# Nanobody mutations at the interface with a polyketide cyclase/dehydrase

Target, polyketide cyclase/dehydrase: MALAKVSKEFPVAPDRVWTVLTDPHRFEQWLTVHTKWKELPPAQLSAGATMTEVLSIMGMANTITFTVVDYDAPNTTKFSGTGMAGAQISFTLTVTPQGDNNSLVTIDAEFISQMMVGAIGGAIERASTRELDASLTKLAGLLA

Starting nanobody, numbered sequentially like the target: EVQLVESGGGLVQAGGSLRLSCVASGISISNNALAWYRQPPGNERDWVATIMGTLTFYADSVKGRFTVSRDNAKNTLYLQMNSLEPEDTATYYCWDFANNIWGQGTLVTVSS

In silico complex, binder last:
Amino acid sequence: MALAKVSKEFPVAPDRVWTVLTDPHRFEQWLTVHTKWKELPPAQLSAGATMTEVLSIMGMANTITFTVVDYDAPNTTKFSGTGMAGAQISFTLTVTPQGDNNSLVTIDAEFISQMMVGAIGGAIERASTRELDASLTKLAGLLA
Amino acid sequence: EVQLVESGGGLVQAGGSLRLSCVASGISISNNALAWYRQPPGNERDWVATIMGTLTFYADSVKGRFTVSRDNAKNTLYLQMNSLEPEDTATYYCWDFANNIWGQGTLVTVSS
Repeated sequence: MALAKVSKEFPVAPDRVWTVLTDPHRFEQWLTVHTKWKELPPAQLSAGATMTEVLSIMGMANTITFTVVDYDAPNTTKFSGTGMAGAQISFTLTVTPQGDNNSLVTIDAEFISQMMVGAIGGAIERASTRELDASLTKLAGLLA
Repeated sequence: EVQLVESGGGLVQAGGSLRLSCVASGISISNNALAWYRQPPGNERDWVATIMGTLTFYADSVKGRFTVSRDNAKNTLYLQMNSLEPEDTATYYCWDFANNIWGQGTLVTVSS
């Protein structure tokens, strides 16, 4: 198992952050682990929606079909899916208001795979944390 | 069609060396995670080594003795096994993460 959790404060109203953060059509602009969509999702997500995404971590591409398992706009949403070789992947996106014009954005990622043996899990945790931190920096630039 | 074919197994004396090969067809190995596993007689399949990009990872039991590598031009994964011990006796399999494909295995027997 590998777990990555990153947070960043944004000087941006929570509703505006939510609209951009949860629009899958914009992932290519800020989410550094995103490579491409194989099944382009609708721009407006809802619980039960599905999407097929190619992610890349440490140069390793993985095709995952995600289901939106929780969608609590404008606060939090969770995607869960199964990728290649039975890999299980989930992302939780959370916007926490820090006043009317400030937000805390949190991304939680969880990875489970039979490949995660020995030191591999720790390596994926560190790489994913770096990628998600970089992604939040890009998102801040997009919202500025 | 994706296929993985292992070779290079055989009988070797304790302290000896072998190099295993895993030839891939139908995929490029250069941007993939590839691993060696082994199944000792009567036991479950155990992880041995993984190569992922330029990074390599090893089980504690083989670290310092085994080296995983790949030759992208030959589309081949290697396992160099040195200082072999009788406990290394197993059928060795290569595994391709992206396609969840295993080879047929190659038997390594280490005699004392």

All structures and binding outcomes described here are computed rather than measured.

## CDR3 and CDR2 near the target's methionines

The first candidate carries F97L in CDR3, where the starting phenylalanine rests against target residues M60, N62, A85 and M115. Predicted binding is much weaker than for the starting design, which remains the reference. No reliable complex emerges. Leucine is still hydrophobic, but it probably cannot cover this patch as a flat ring does.

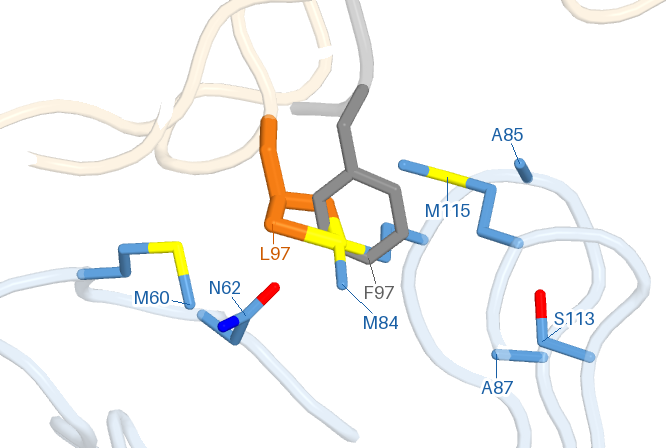
F97L near target M60, N62, A85 and M115, with the old side chain gray, the new one orange and target residues blue. Each close-up shows one of several predicted models, with close polar atoms joined by dashes; only those that persist from model to model count as bonds in the text.

The next candidate combines M52W in CDR2 with A98F in CDR3. Binder M52 lies against target M58, M60 and M115, while A98 only grazes target M84. Predicted binding is sharply reduced, and the nanobody has no well-defined position. Both mutations add bulk and could crowd the interface, but their effects cannot be separated here.

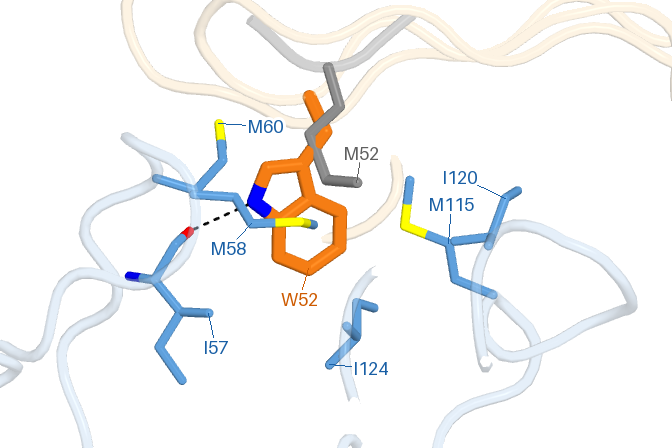
M52W with target M58, M60, M115 and I120.

N100R replaces a CDR3 asparagine that contacts target A85. Predicted binding is far weaker, with no dependable binding mode. A long, positively charged side chain may fit poorly against this small nonpolar residue.

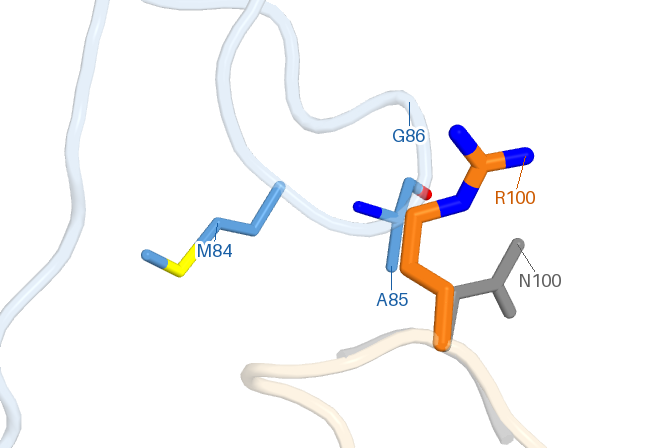
N100R overlaid on the reference pose, beside target M84, A85 and G86.

## Both sides of the interface: CDR2 and position 97

G53A adds a methyl group to a CDR2 position that has no consistent contact with the target. Predicted binding is improved, and this candidate becomes the reference. The alanine just brushes target M58. So light a contact may not explain the whole gain, and alanine could also steady the loop by restricting the backbone more than glycine does.

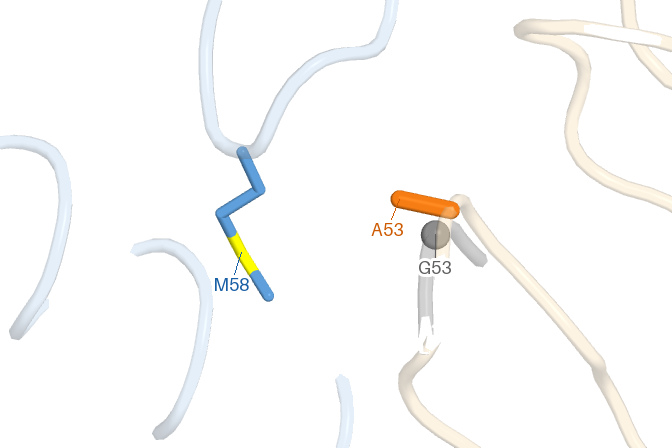
G53A next to target M58.

F97E puts an acid in place of the CDR3 ring that, in the new reference, meets target M60, A85 and M115. Predicted binding is greatly reduced, and no convincing complex forms. Besides lacking the ring, glutamate would have to shed water from its charge to sit among these nonpolar side chains.

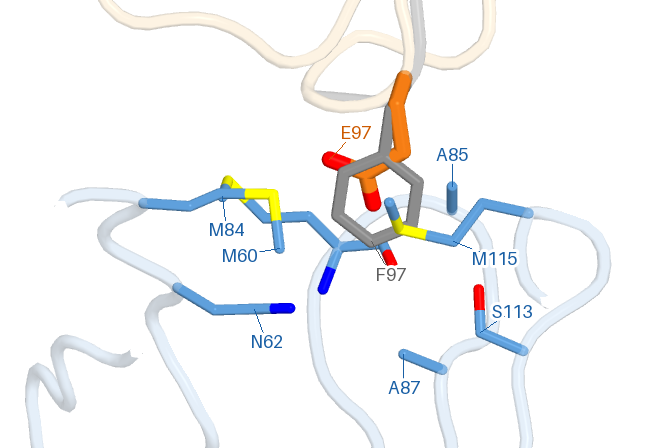
F97E overlaid on the reference pose, with target M60, N62, A85 and M115.

In CDR2, F57V shrinks the side chain that lies on A119, I120 and A123 of a target helix. The result is much weaker predicted binding and an uncertain placement. Valine is short and branched, and it likely cannot span the helix surface that phenylalanine covers.

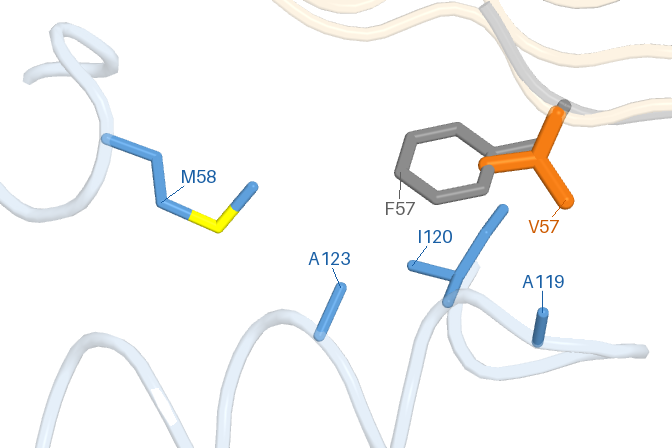
F57V overlaid on the reference pose, facing target A119, I120 and A123.

## CDR3 beside target M84 and A85

N100R is tried again, now with G53A present, and again replaces the asparagine touching target A85. Predicted binding is reduced. The nanobody adopts a different pose, in which R100 forms a salt bridge with target D70, contacts T76 and sits near the like charge of K78. The move suggests that arginine suits the original site poorly, and the salt bridge elsewhere does not appear to compensate.

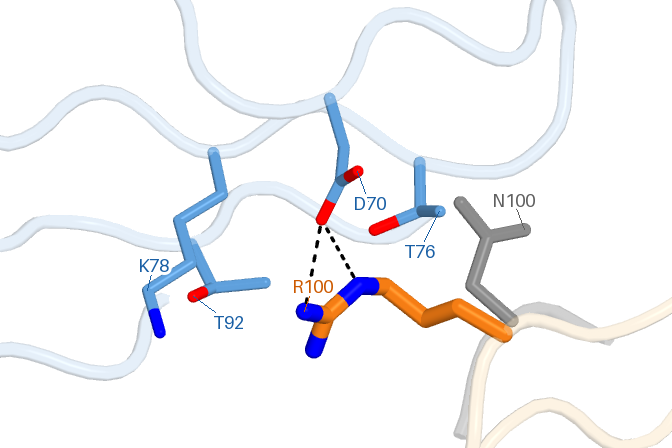
N100R with the reference overlaid on the candidate's pose, near target D70, T76 and K78.

A98F, this time without M52W, enlarges the CDR3 alanine that rests on target M84. Predicted binding is far weaker, and the complex is poorly defined. There is probably too little room for a ring here. This mutation could account for the earlier paired result, so the effect of M52W remains unknown.

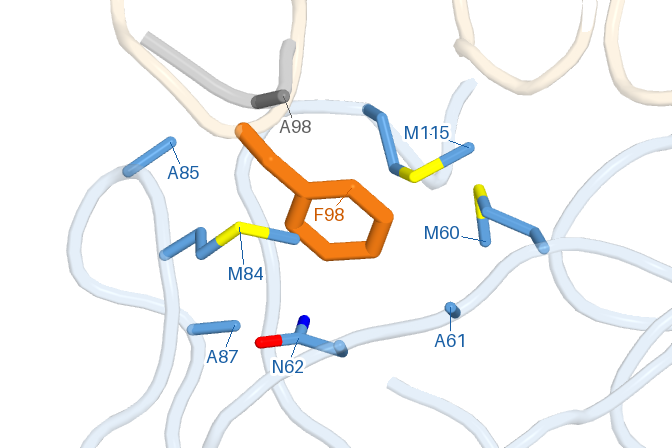
A98F overlaid on the reference pose, among target M60, A61, N62, M84 and A85.

## Around target M115 and the adjoining helix

The next candidate pairs M52L in CDR2 with W95I in CDR3. In the reference, M52 touches target M58 and M115, and W95 touches target Q114 and M115. Predicted binding is weaker.

The pose shifts, with L52 keeping only M58 and I95 moving to target M84, so neither contacts M115. In the binder's framework, Y37 reaches target A85, and R45 and W47 make backbone hydrogen bonds with target Q114. Meanwhile W47 loses target V117 and G118, and binder F57 loses target A123. Losing the packing around M115 and the helix plausibly outweighs the new contacts, though neither mutation can be singled out.

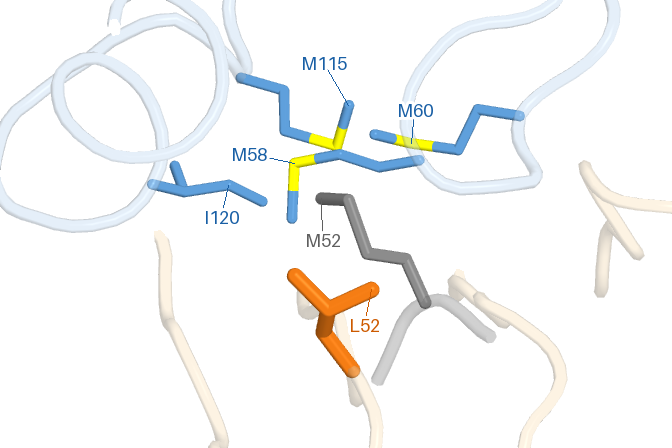
M52L with target M58, M60, M115 and I120.

F57A cuts the CDR2 ring on target A119, I120 and A123 back to a methyl group. Predicted binding is strongly reduced, leaving no trustworthy pose. As with valine, the likely cause is lost nonpolar coverage of the helix.

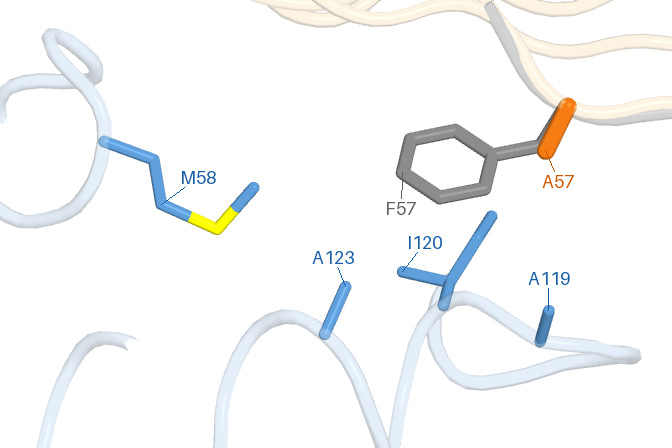
F57A overlaid on the reference pose, opposite target A119, I120 and A123.

## CDR3 positions 98 and 100

A98N and N100D are introduced together, at positions that contact target M84 and A85, respectively. Predicted binding is stronger, and both mutations join G53A in the reference. N98 forms a hydrogen bond to the backbone of target G59, D100 keeps the contact with A85, and binder W95 regains contact with A85. Compact polar side chains seem to suit these positions, where they can reach the target's backbone without crowding it. The gain belongs to the pair, since neither is tested alone.

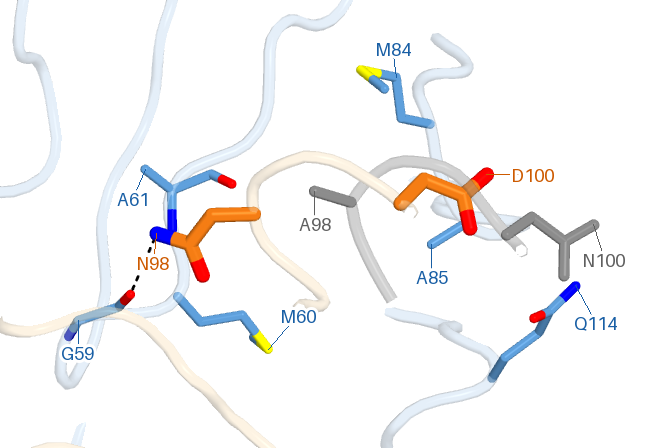
A98N and N100D near target G59, A61, M84 and A85.

## Residues facing the helix and the Q114–M115 loop

F57H substitutes an imidazole for the CDR2 phenyl ring against target A119, I120 and A123. Predicted binding is much reduced, and the nanobody's placement becomes unreliable. Histidine is aromatic but smaller and more polar, which probably makes it a poor partner for alanine and isoleucine.

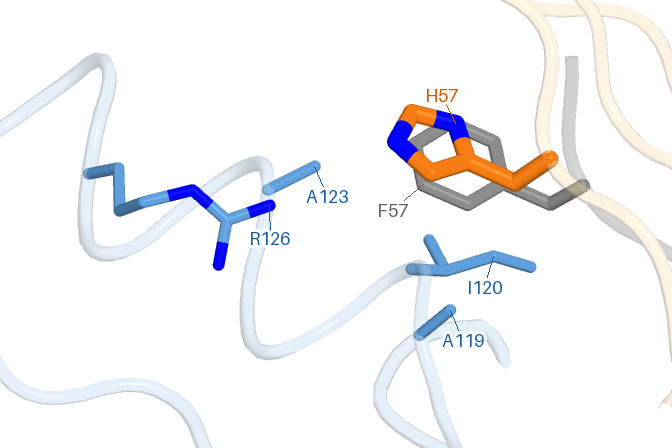
F57H beside target A119, I120, A123 and R126.

W95Y changes the CDR3 tryptophan that lies against target A85, Q114 and M115. This candidate has far weaker predicted binding and no settled pose. Tyrosine's single ring may be too small to bridge these residues, a reading consistent with the loss of M115 contact in the W95I-containing candidate.

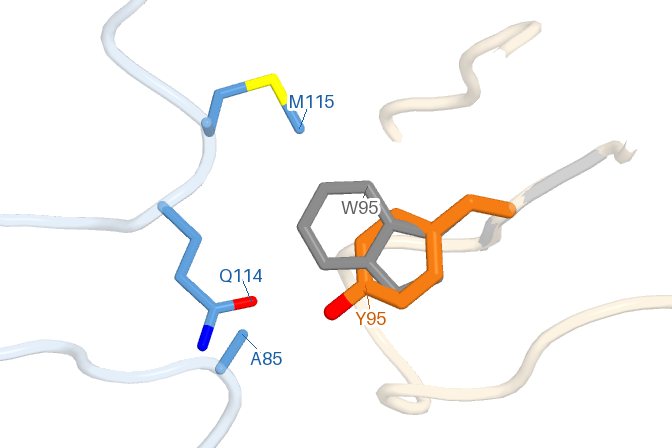
W95Y overlaid on the reference pose, with target A85, Q114 and M115.

F57Y adds a hydroxyl to the CDR2 ring contacting target A119, I120 and A123. Predicted binding is sharply reduced, with no credible complex. The hydroxyl may lack room or a hydrogen-bonding partner. Together with valine, alanine and histidine, this suggests that the site needs a ring that is both large enough and wholly nonpolar.

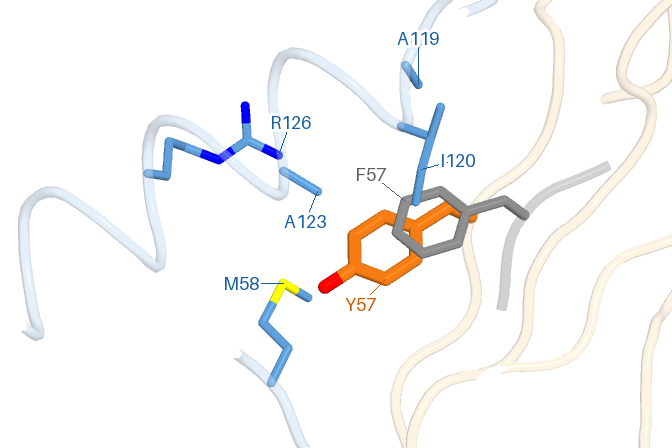
F57Y near target M58, A119, I120, A123 and R126.

T50L replaces a small CDR2 threonine that touches target I120. Predicted binding is much weaker, and the binding mode is unresolved. Although leucine matches isoleucine chemically, its extra bulk may push the helix away from neighbouring binder residues.

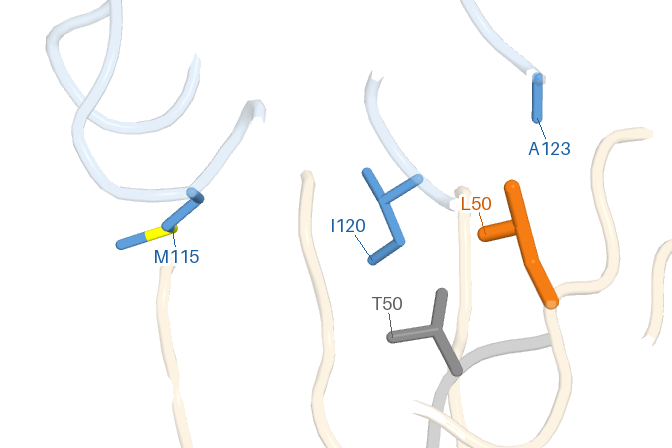
T50L with target M115, I120 and A123.

## CDR3 near target A85 and N62

D100E lengthens the acidic side chain at target A85 by one methylene. Predicted binding is greatly reduced, and no pose stands out. Because the charge is the same, length is the likely problem: asparagine and aspartate are accommodated here, whereas glutamate and arginine are not.

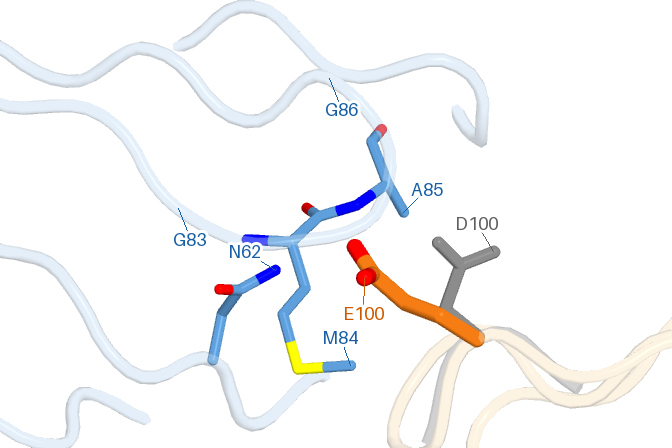
D100E overlaid on the reference pose, near target N62, M84, A85 and G86.

F97Y adds a hydroxyl to the CDR3 ring that now contacts target M60, A85, S113 and M115. Predicted binding is improved, and the mutation is kept. Y97 preserves those contacts and also touches and hydrogen-bonds to target N62, while binder L55 loses contact with target M58. Tyrosine apparently retains the ring packing that leucine and glutamate cannot supply and, unlike at position 57, finds a partner for its hydroxyl.

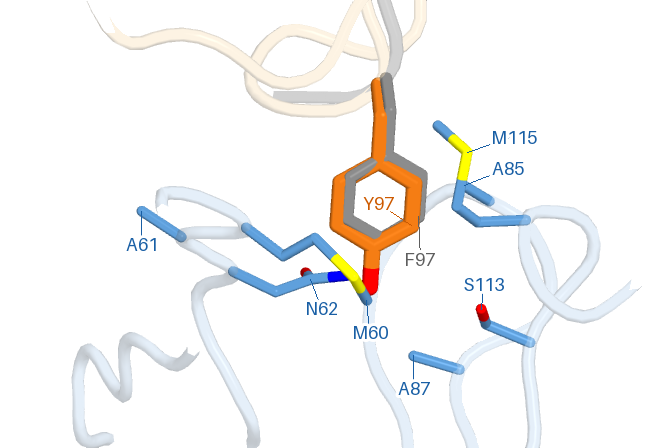
F97Y among target M60, N62, A85, S113 and M115.

## The assembled interface

The best design overall carries G53A, F97Y, A98N and N100D. Its predicted binding is far stronger than that of the starting nanobody, and its interface is modelled with confidence.

Its sequence is: EVQLVESGGGLVQAGGSLRLSCVASGISISNNALAWYRQPPGNERDWVATIMATLTFYADSVKGRFTVSRDNAKNTLYLQMNSLEPEDTATYYCWDYNNDIWGQGTLVTVSS

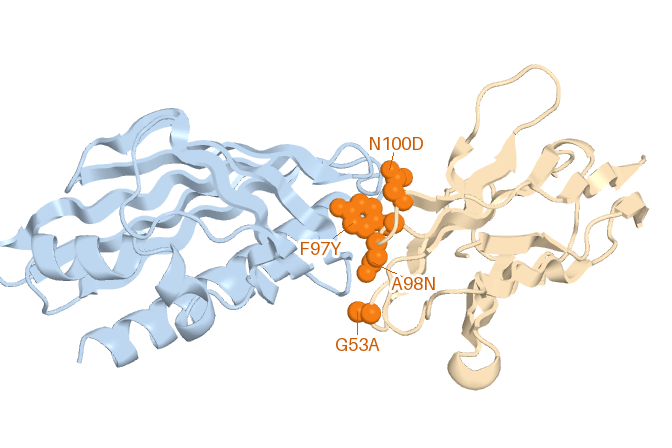
The complete complex, with the target pale blue, the binder pale orange and side chains that differ from the start as orange spheres.

## What the target favors

The predictions favor a binder that covers the target's methionine patch (M58, M60 and M115) and the helix face formed by A119, I120 and A123. On the helix, they favor phenylalanine at binder position 57 and the small T50, with framework W47 resting on target V117 and I120. On the methionines, M52 contacts the whole patch, A33 meets M60 and A53 meets M58. Methionine is the conservative choice at 52, although its replacements are tested only alongside other mutations.

In CDR3, the predictions favor tryptophan at 95, against target A85, Q114 and M115, and an aromatic ring at 97, preferably tyrosine for its hydrogen bond to target N62. Short polar residues are favored as a pair at 98 and 100. In the best design, N98 hydrogen-bonds to the backbone of target G59, and D100 contacts target M84 and hydrogen-bonds to the backbone of A85.

The predictions disfavor smaller or more polar residues at 57, smaller side chains at 95, loss of the ring at 97, added nonpolar bulk at 50 or 98, and long charged side chains at 100. Polar groups appear to help where the target offers a partner within reach, provided the aromatic packing stays intact.